Interviewer: The target is a bacterial MORN repeat-containing protein: MDWLWTWSGTYFGYREGDNLWTYDGRHVGRFTGTDVFACDGAYLGELIGDNRLITDRAKLGWRQDGFTPFETRIVYACCADYIGYEMDAGYEDFPAPKALTAKHNRERAARRYRTREQADAAVF

The starting nanobody, numbered sequentially, is: QVQLQESGGGLEQAGDSLRLSCAASGLTSSLVLSGWFRQAPGKEREFVAYIRLKLGSTYYTNSVKGRFTISRDNAKNTVYLQMNSLKPEDTAVYYCARSRNFENSRTVEGYDYWGQGTQVTVSS

Here is the predicted structure of the unmutated complex.
């Protein structure tokens, strides 16, 4: 079990095997290598270094097959937040654990996809 | 398990250029940050520059900003320090270092692995 934080330093939860869990015991993602996908298959972000989660904006349209989340677990003791890092160009922070739901993931992916389409159309 | 080897040091005149290389070998896939430090005789090792290997962002200490450029070739697992407009005060042993995280990225304590150093001497 490896405790994880977002790029901004928010305590997120933990990795167990290939599964991403929030601090409050929700199964919210699955790892493929360092990439993390939500239960509906939408890319959420990726693991950098030992313990930081970030989202690469170029990958927001990436998808894999979905999965059925495991049942909610009994929570572990919380960790303190860390200091956040300055954001790199082309990246954004990983979603906070309180924001992650199946609905939130679908809405976030749809908004990013539409924005990319609008930007591409504007180039013409 | 991780070895870092600096190369490219030597004797230069003020105003000249020199490029240092740092080749990494071993179990390096978890290393996300590469830095250069230098140590002049009788002084403590001081931070020069870092690069976030996957993300690409860089940071420089003020005394080298605009003169030095850190870069990477991920295919060769090598990081470079291009040193332009060399000054006698750049004379030092230069060390490359790598870390598994981004904590304390501008201090010696922030780095897990170190090379043995390469001498750079700049005559007036």
């Amino acid at each position: 079990m490896d405790w994880l934080w977002t790029w901004s330093g928010t305590y997120f939860g933990y990795r167990e095997g290939d599964n991403l869990w929030t601090y409050d015991g929700r199964h919210v993602g699955r790892f493929t290598g360092t990439d993390v996908f939500a239960c509906d298959g939408a890319y959420l972000g990726e693991l950098i270094g030992d313990n930081r989660l970030i989202t690469d904006r170029a990958k927001l349209g990436w998808r894999q097959d979905g999965f059925t989340p495991f049942e909610t677990r009994i929570v572990y003791a919380c960790c303190a937040d860390y200091i956040g890092y300055e954001m790199d160009a082309g990246y954004e922070d990983f979603p906070a654990p309180k924001a992650l739901t199946a609905k939130h993931n679908r809405e976030r992916a749809a908004r990013r996809y539409r924005t990319r389409e609008q930007a591409d159309a504007a180039v013409f | 398990q991780v070895q870092l080897q600096e190369s490219g040091g030597g004797l230069e005149q003020a105003g000249d250029s020199l490029r240092l290389s740092c080749a990494a070998s071993g179990l390096t896939s978890s290393l996300v940050l590469s830095g250069w430090f230098r140590q002049a005789p009788g002084k403590e090792r001081e931070f020069v520059a870092y690069i976030r290997l996957k993300l690409g962002s860089t940071y420089y200490t003020n005394s080298v900003k605009g003169r030095f450029t850190i870069s990477r070739d991920n295919a060769k697992n090598t990081v470079y320090l291009q040193m332009n407009s060399l000054k006698p005060e750049d004379t030092a042993v230069y060390y490359c270092a790598r870390s598994r995280n981004f904590e304390n990225s501008r201090t010696v304590e922030g780095y897990d692995y170190w090379g043995q150093g390469t001498q750079v001497t700049v005559s007036s």

Designer: Every structure and outcome here is a computed prediction, not a measurement.

Interviewer: Do the binder changes R100D and E103Q improve predicted binding, or are they a liability?

Designer: Neither; they're neutral, so the starting design stays. These CDR3 positions lose salt bridges to target D50 and R52, and D100 puts a negative charge beside D50. The contacts don't explain why that costs so little.

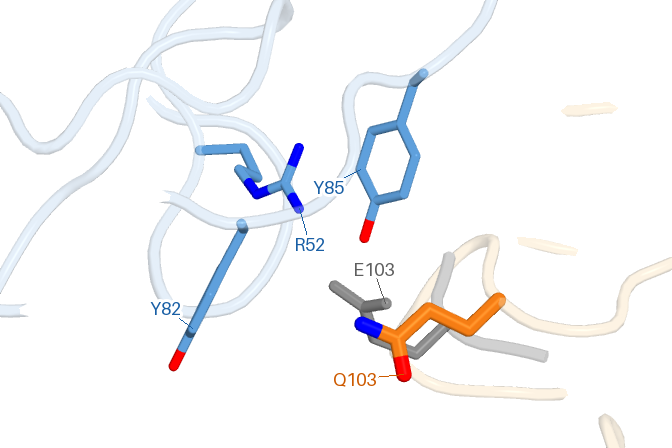
Binder E103Q near target R52, Y82 and Y85, with the old side chain gray, the new one orange and target residues blue. Each close-up shows one of several predicted models, with close polar atoms joined by dashes; the text counts only contacts that most of the models share.

Interviewer: Does S30E with R52K represent a predicted improvement?

Designer: No, it's neither better nor worse, and isn't kept. In CDR2, lysine preserves the salt bridge to target D88 but loses arginine's hydrogen bond to the E86 backbone. In CDR1, E30 sits near the similarly charged target D50.

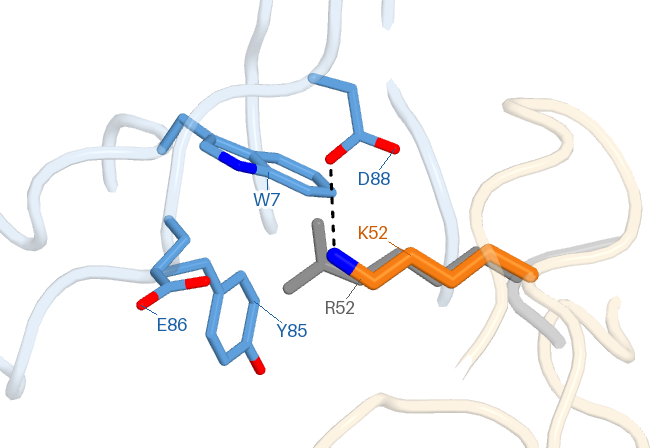
Binder R52K near target E86 and D88.

Interviewer: Does R52M with E103V show enhanced predicted affinity?

Designer: No, diminished. Hydrophobic side chains cannot replace the salt bridges to target D88 and R52. That may explain it, though the variant has no reliable placement.

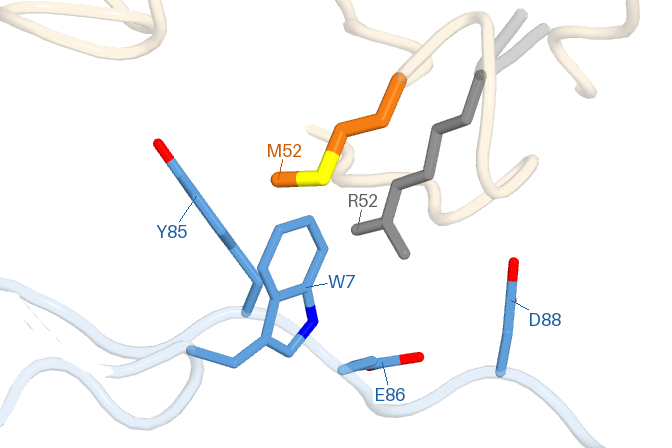
Binder R52M near target E86 and D88.

Interviewer: Do V32T and S57K help or hurt modelled binding?

Designer: They hurt. Binder V32 rests against target I48 and G49, while S57 hydrogen-bonds to target D88. Added polarity at 32 or the loss of serine's hydroxyl could matter, but the new contacts are uncertain.

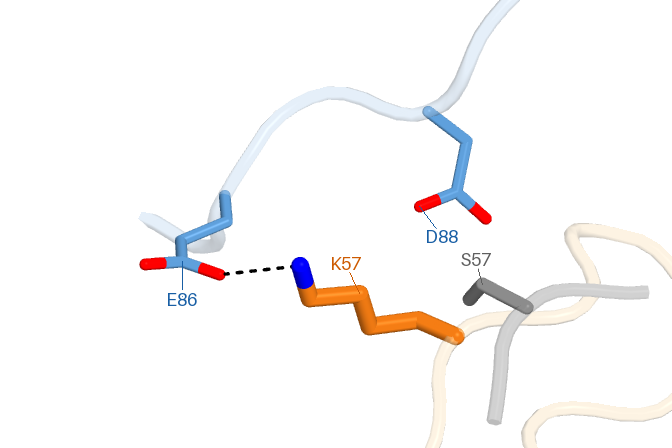
Binder S57K near target E86 and D88.

Interviewer: Is S57R with E103Y an improvement?

Designer: Yes, a large predicted one, making this the best design so far. Binder R57 trades serine's hydrogen bonds to target D88 for packing against E86 and D88 and a salt bridge with E86. Binder Y103 replaces the salt bridge to target R52 with a hydrogen bond, makes another to the I83 backbone, and lies against I83 and Y85. Both larger side chains plausibly add buried surface while retaining polar partners, so neither gets sole credit.

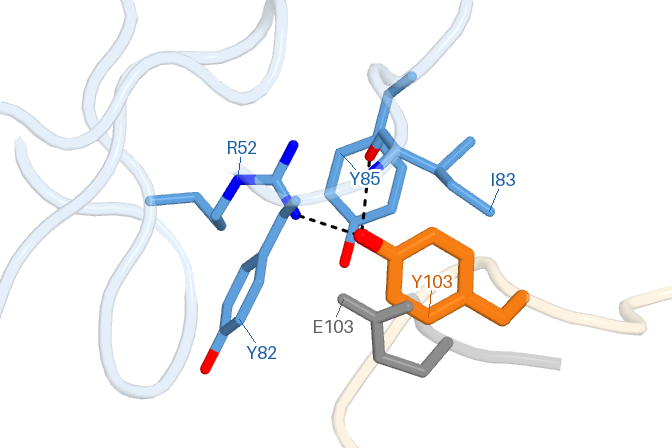
Binder E103Y near target R52, I83 and Y85.

Interviewer: Does S30R with Y103G enhance affinity over that design?

Designer: No, predicted affinity falls sharply. Binder S30 only grazes target G49 and D50, whereas glycine removes the whole tyrosine ring. I suspect the latter, but there is no trustworthy arrangement to inspect.

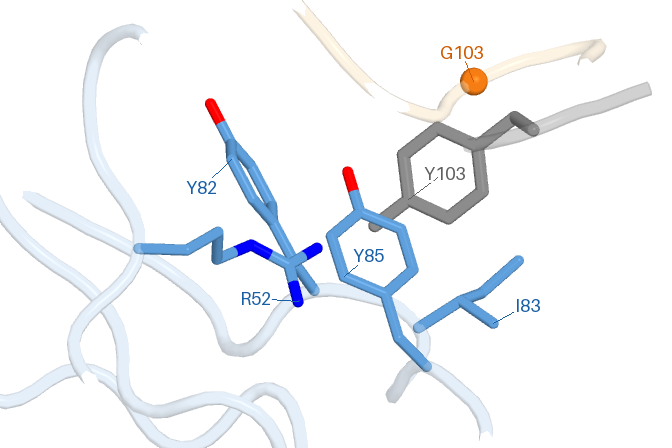
Binder Y103G near target R52, I83 and Y85.

Interviewer: Are K54F and L55G a benefit or a liability?

Designer: A severe predicted liability, with the binding position unresolved. Phenylalanine cannot reproduce binder K54's salt bridge to target E46. Glycine probably leaves a gap where L55 nestles among target W7, I48, D88 and Y91.

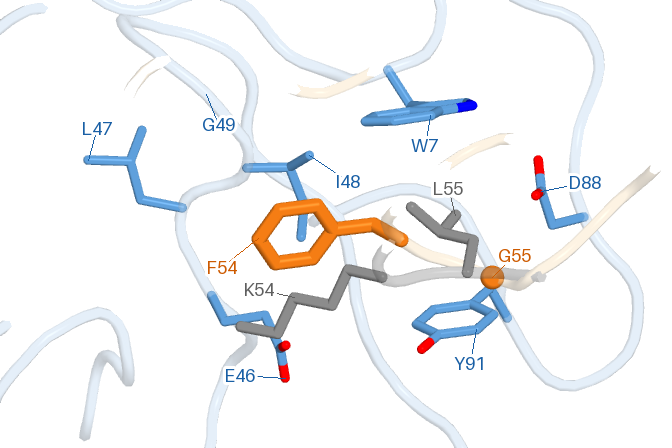
Binder K54F and L55G, laid onto the earlier design's pose, near target W7, E46, I48 and Y91.

Interviewer: Does S30T with R52T represent an improvement?

Designer: No, a large predicted regression. Threonine is probably too short to replace binder R52's bonds with target E86 and D88, and it has no charge. The geometry is uncertain, and S30T may contribute.

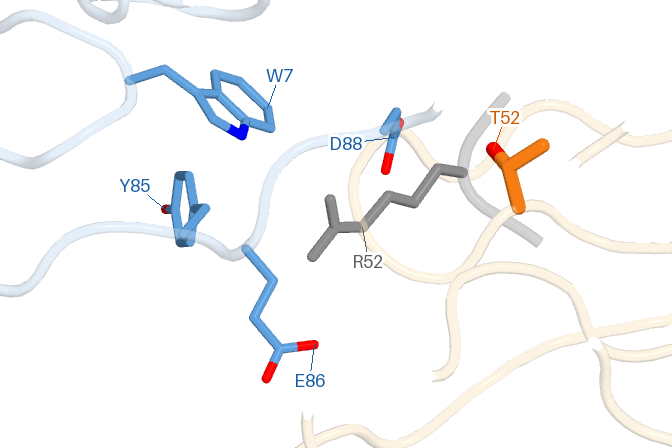
Binder R52T near target E86 and D88.

Interviewer: Does K54P with R100G show enhanced computed affinity?

Designer: No, greatly diminished, with no dependable fit. The changes remove the charges that pair with target E46 and D50, and proline might also distort CDR2.

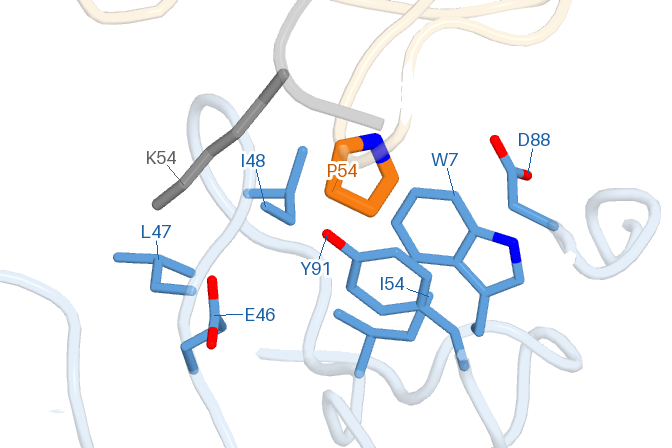
Binder K54P, laid onto the earlier design's pose, near target E46 and I48.

Interviewer: Do L55T and Y103H improve predicted binding or weaken it?

Designer: They weaken it badly. Both replacements are more polar and smaller, so they may cover less surface, around target W7 and Y91 for position 55, and I83 and Y85 for 103. Where they would settle is unclear.

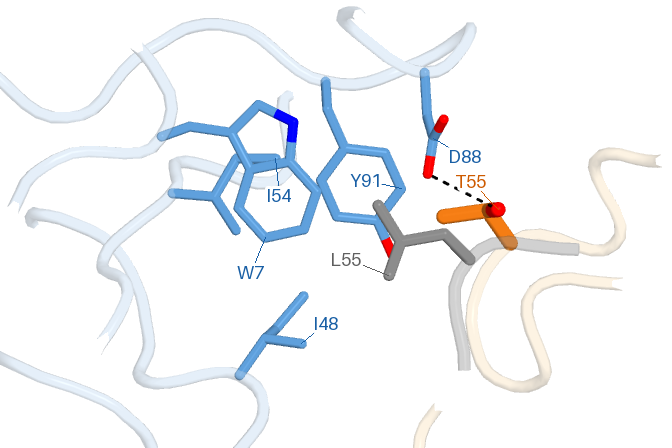
Binder L55T near target W7, I48 and Y91.

Interviewer: Is V32E with N101K an improvement?

Designer: No, a major computed regression, without a clear binding mode. Binder N101 only brushes target Y85, while V32 leans on target I48. Putting a charge against that hydrophobic side chain is a plausible cause.

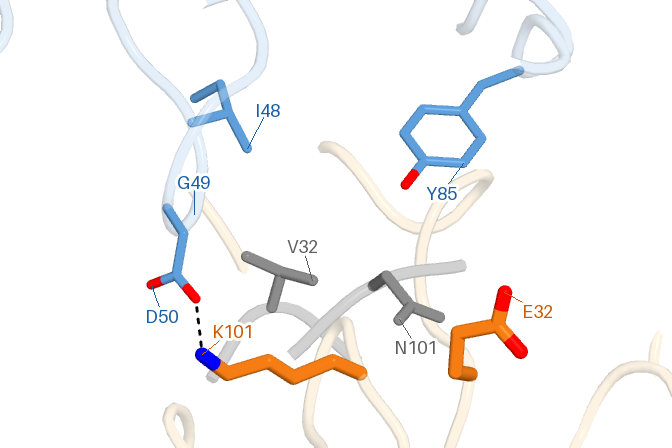
Binder N101K and V32E near target I48, D50 and Y85.

Interviewer: Does S30N with F102L show enhanced predicted affinity?

Designer: Yes, enhanced, and both changes carry forward. Binder N30 touches and hydrogen-bonds to target D50, which serine hardly reaches. Binder L102 retains the packing against target W7 and Y85 and adds a hydrogen bond from its backbone to Y85. Either gain could be responsible.

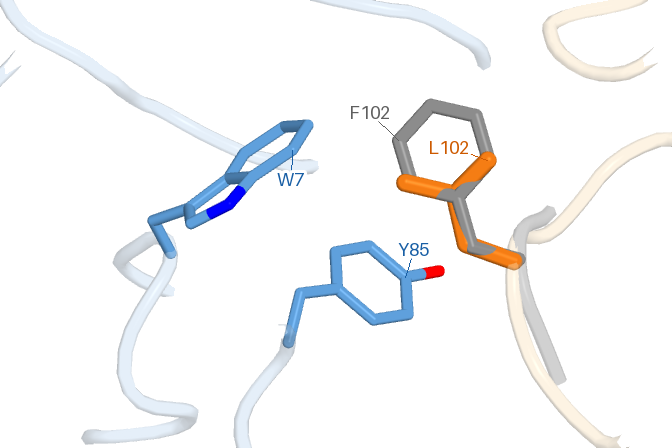
Binder F102L near target W7 and Y85.

Interviewer: Do R52K and L55F improve binding, or are they a liability?

Designer: They improve predicted binding, giving the best design so far. Binder F55 keeps leucine's neighbours and also reaches target I54, suggesting that the ring fills this largely hydrophobic patch better. Binder K52 retains only the salt bridge to target D88, while binder K54 and R57 gain bridges to target E46 and D88, respectively. R52K also appears in an earlier neutral step, which hints at F55 without isolating it.

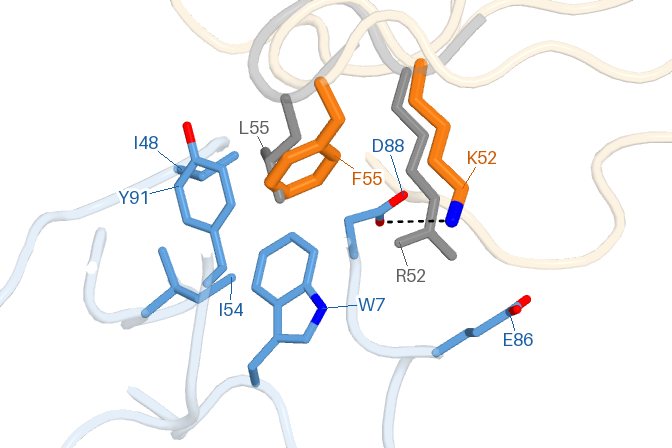
Binder L55F and R52K near target W7, I48, I54, D88 and Y91.

Interviewer: Does N30L with F55S represent an improvement?

Designer: No, predicted binding is far worse. Leucine's side chain cannot hydrogen-bond to target D50, and serine is unlikely to fill the ring's space. That is inference, since the variant can't be placed reliably.

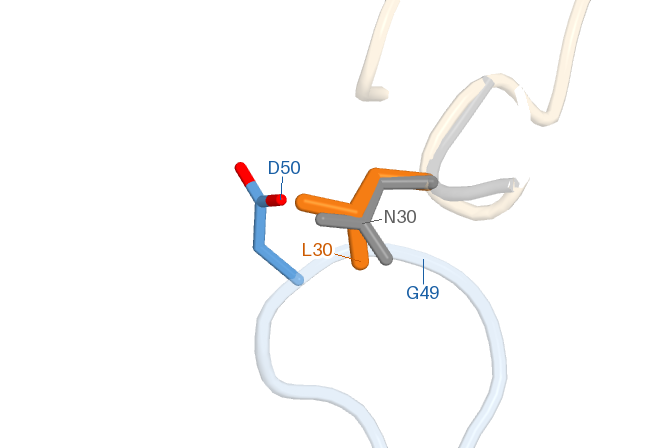
Binder N30L, laid onto the earlier design's pose, near target G49 and D50.

Interviewer: Does N30H with Y103D enhance expected affinity?

Designer: No, it drops steeply. Binder H30 loses the bond to target D50 and just skims G49. Binder D103 contacts and hydrogen-bonds to target Y85 but gives up target R52 and I83, apparently a poor exchange.

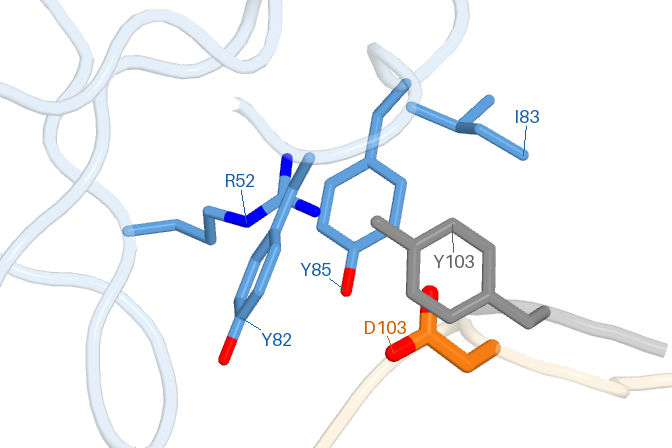
Binder Y103D near target R52, I83 and Y85.

Interviewer: Are N30S and L102I a help or a liability?

Designer: A predicted liability. Binder I102 keeps leucine's contacts, but S30 loses the hydrogen bond to target D50, and binder R57 loses one to the target's M87 backbone. Those missing bonds may account for the decline.

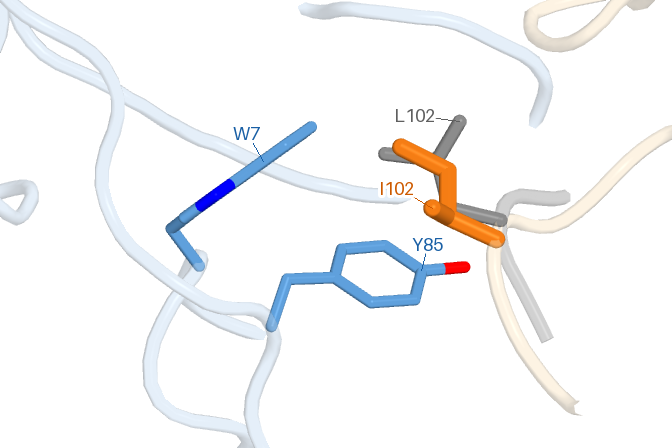
Binder L102I near target W7 and Y85.

Interviewer: Which design is best overall?

Designer: The one carrying S30N, R52K, L55F, S57R, F102L and E103Y. It has a confidently modelled interface and is predicted to bind far better than the start: QVQLQESGGGLEQAGDSLRLSCAASGLTSNLVLSGWFRQAPGKEREFVAYIKLKFGRTYYTNSVKGRFTISRDNAKNTVYLQMNSLKPEDTAVYYCARSRNLYNSRTVEGYDYWGQGTQVTVSS

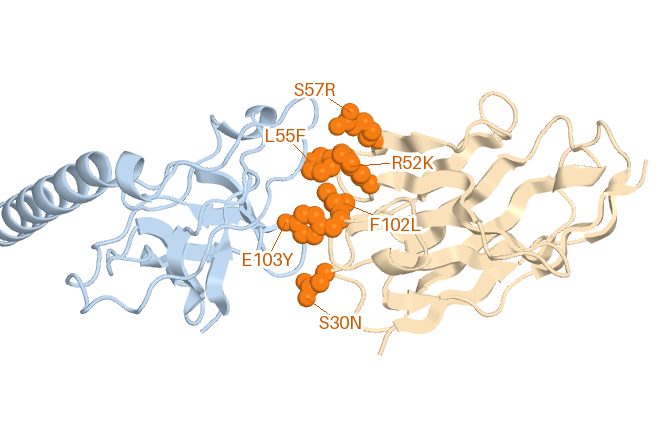
The final complex, with the target pale blue, the binder pale orange and side chains that differ from the start as orange spheres.

Interviewer: What does this target want from a binder?

Designer: The predictions favor hydrophobic packing flanked by complementary charges, though paired changes leave individual contributions uncertain. For packing, they favor phenylalanine at binder position 55 against target W7, I48, I54 and Y91, valine at 32 against I48, and leucine at 102 against W7 and Y85. Tyrosine at 103 offers both a ring and hydrogen bonding, and asparagine at 30 reaches target D50.

Positive side chains at binder 52, 54 and 57 suit target D88, E46 and E86. Binder R100 pairs with target D50, but seems dispensable in the starting design. The predictions disfavor small or polar residues at 55, shrinking the tyrosine at 103, adding polarity at 32, and removing the charge at 52 or 54.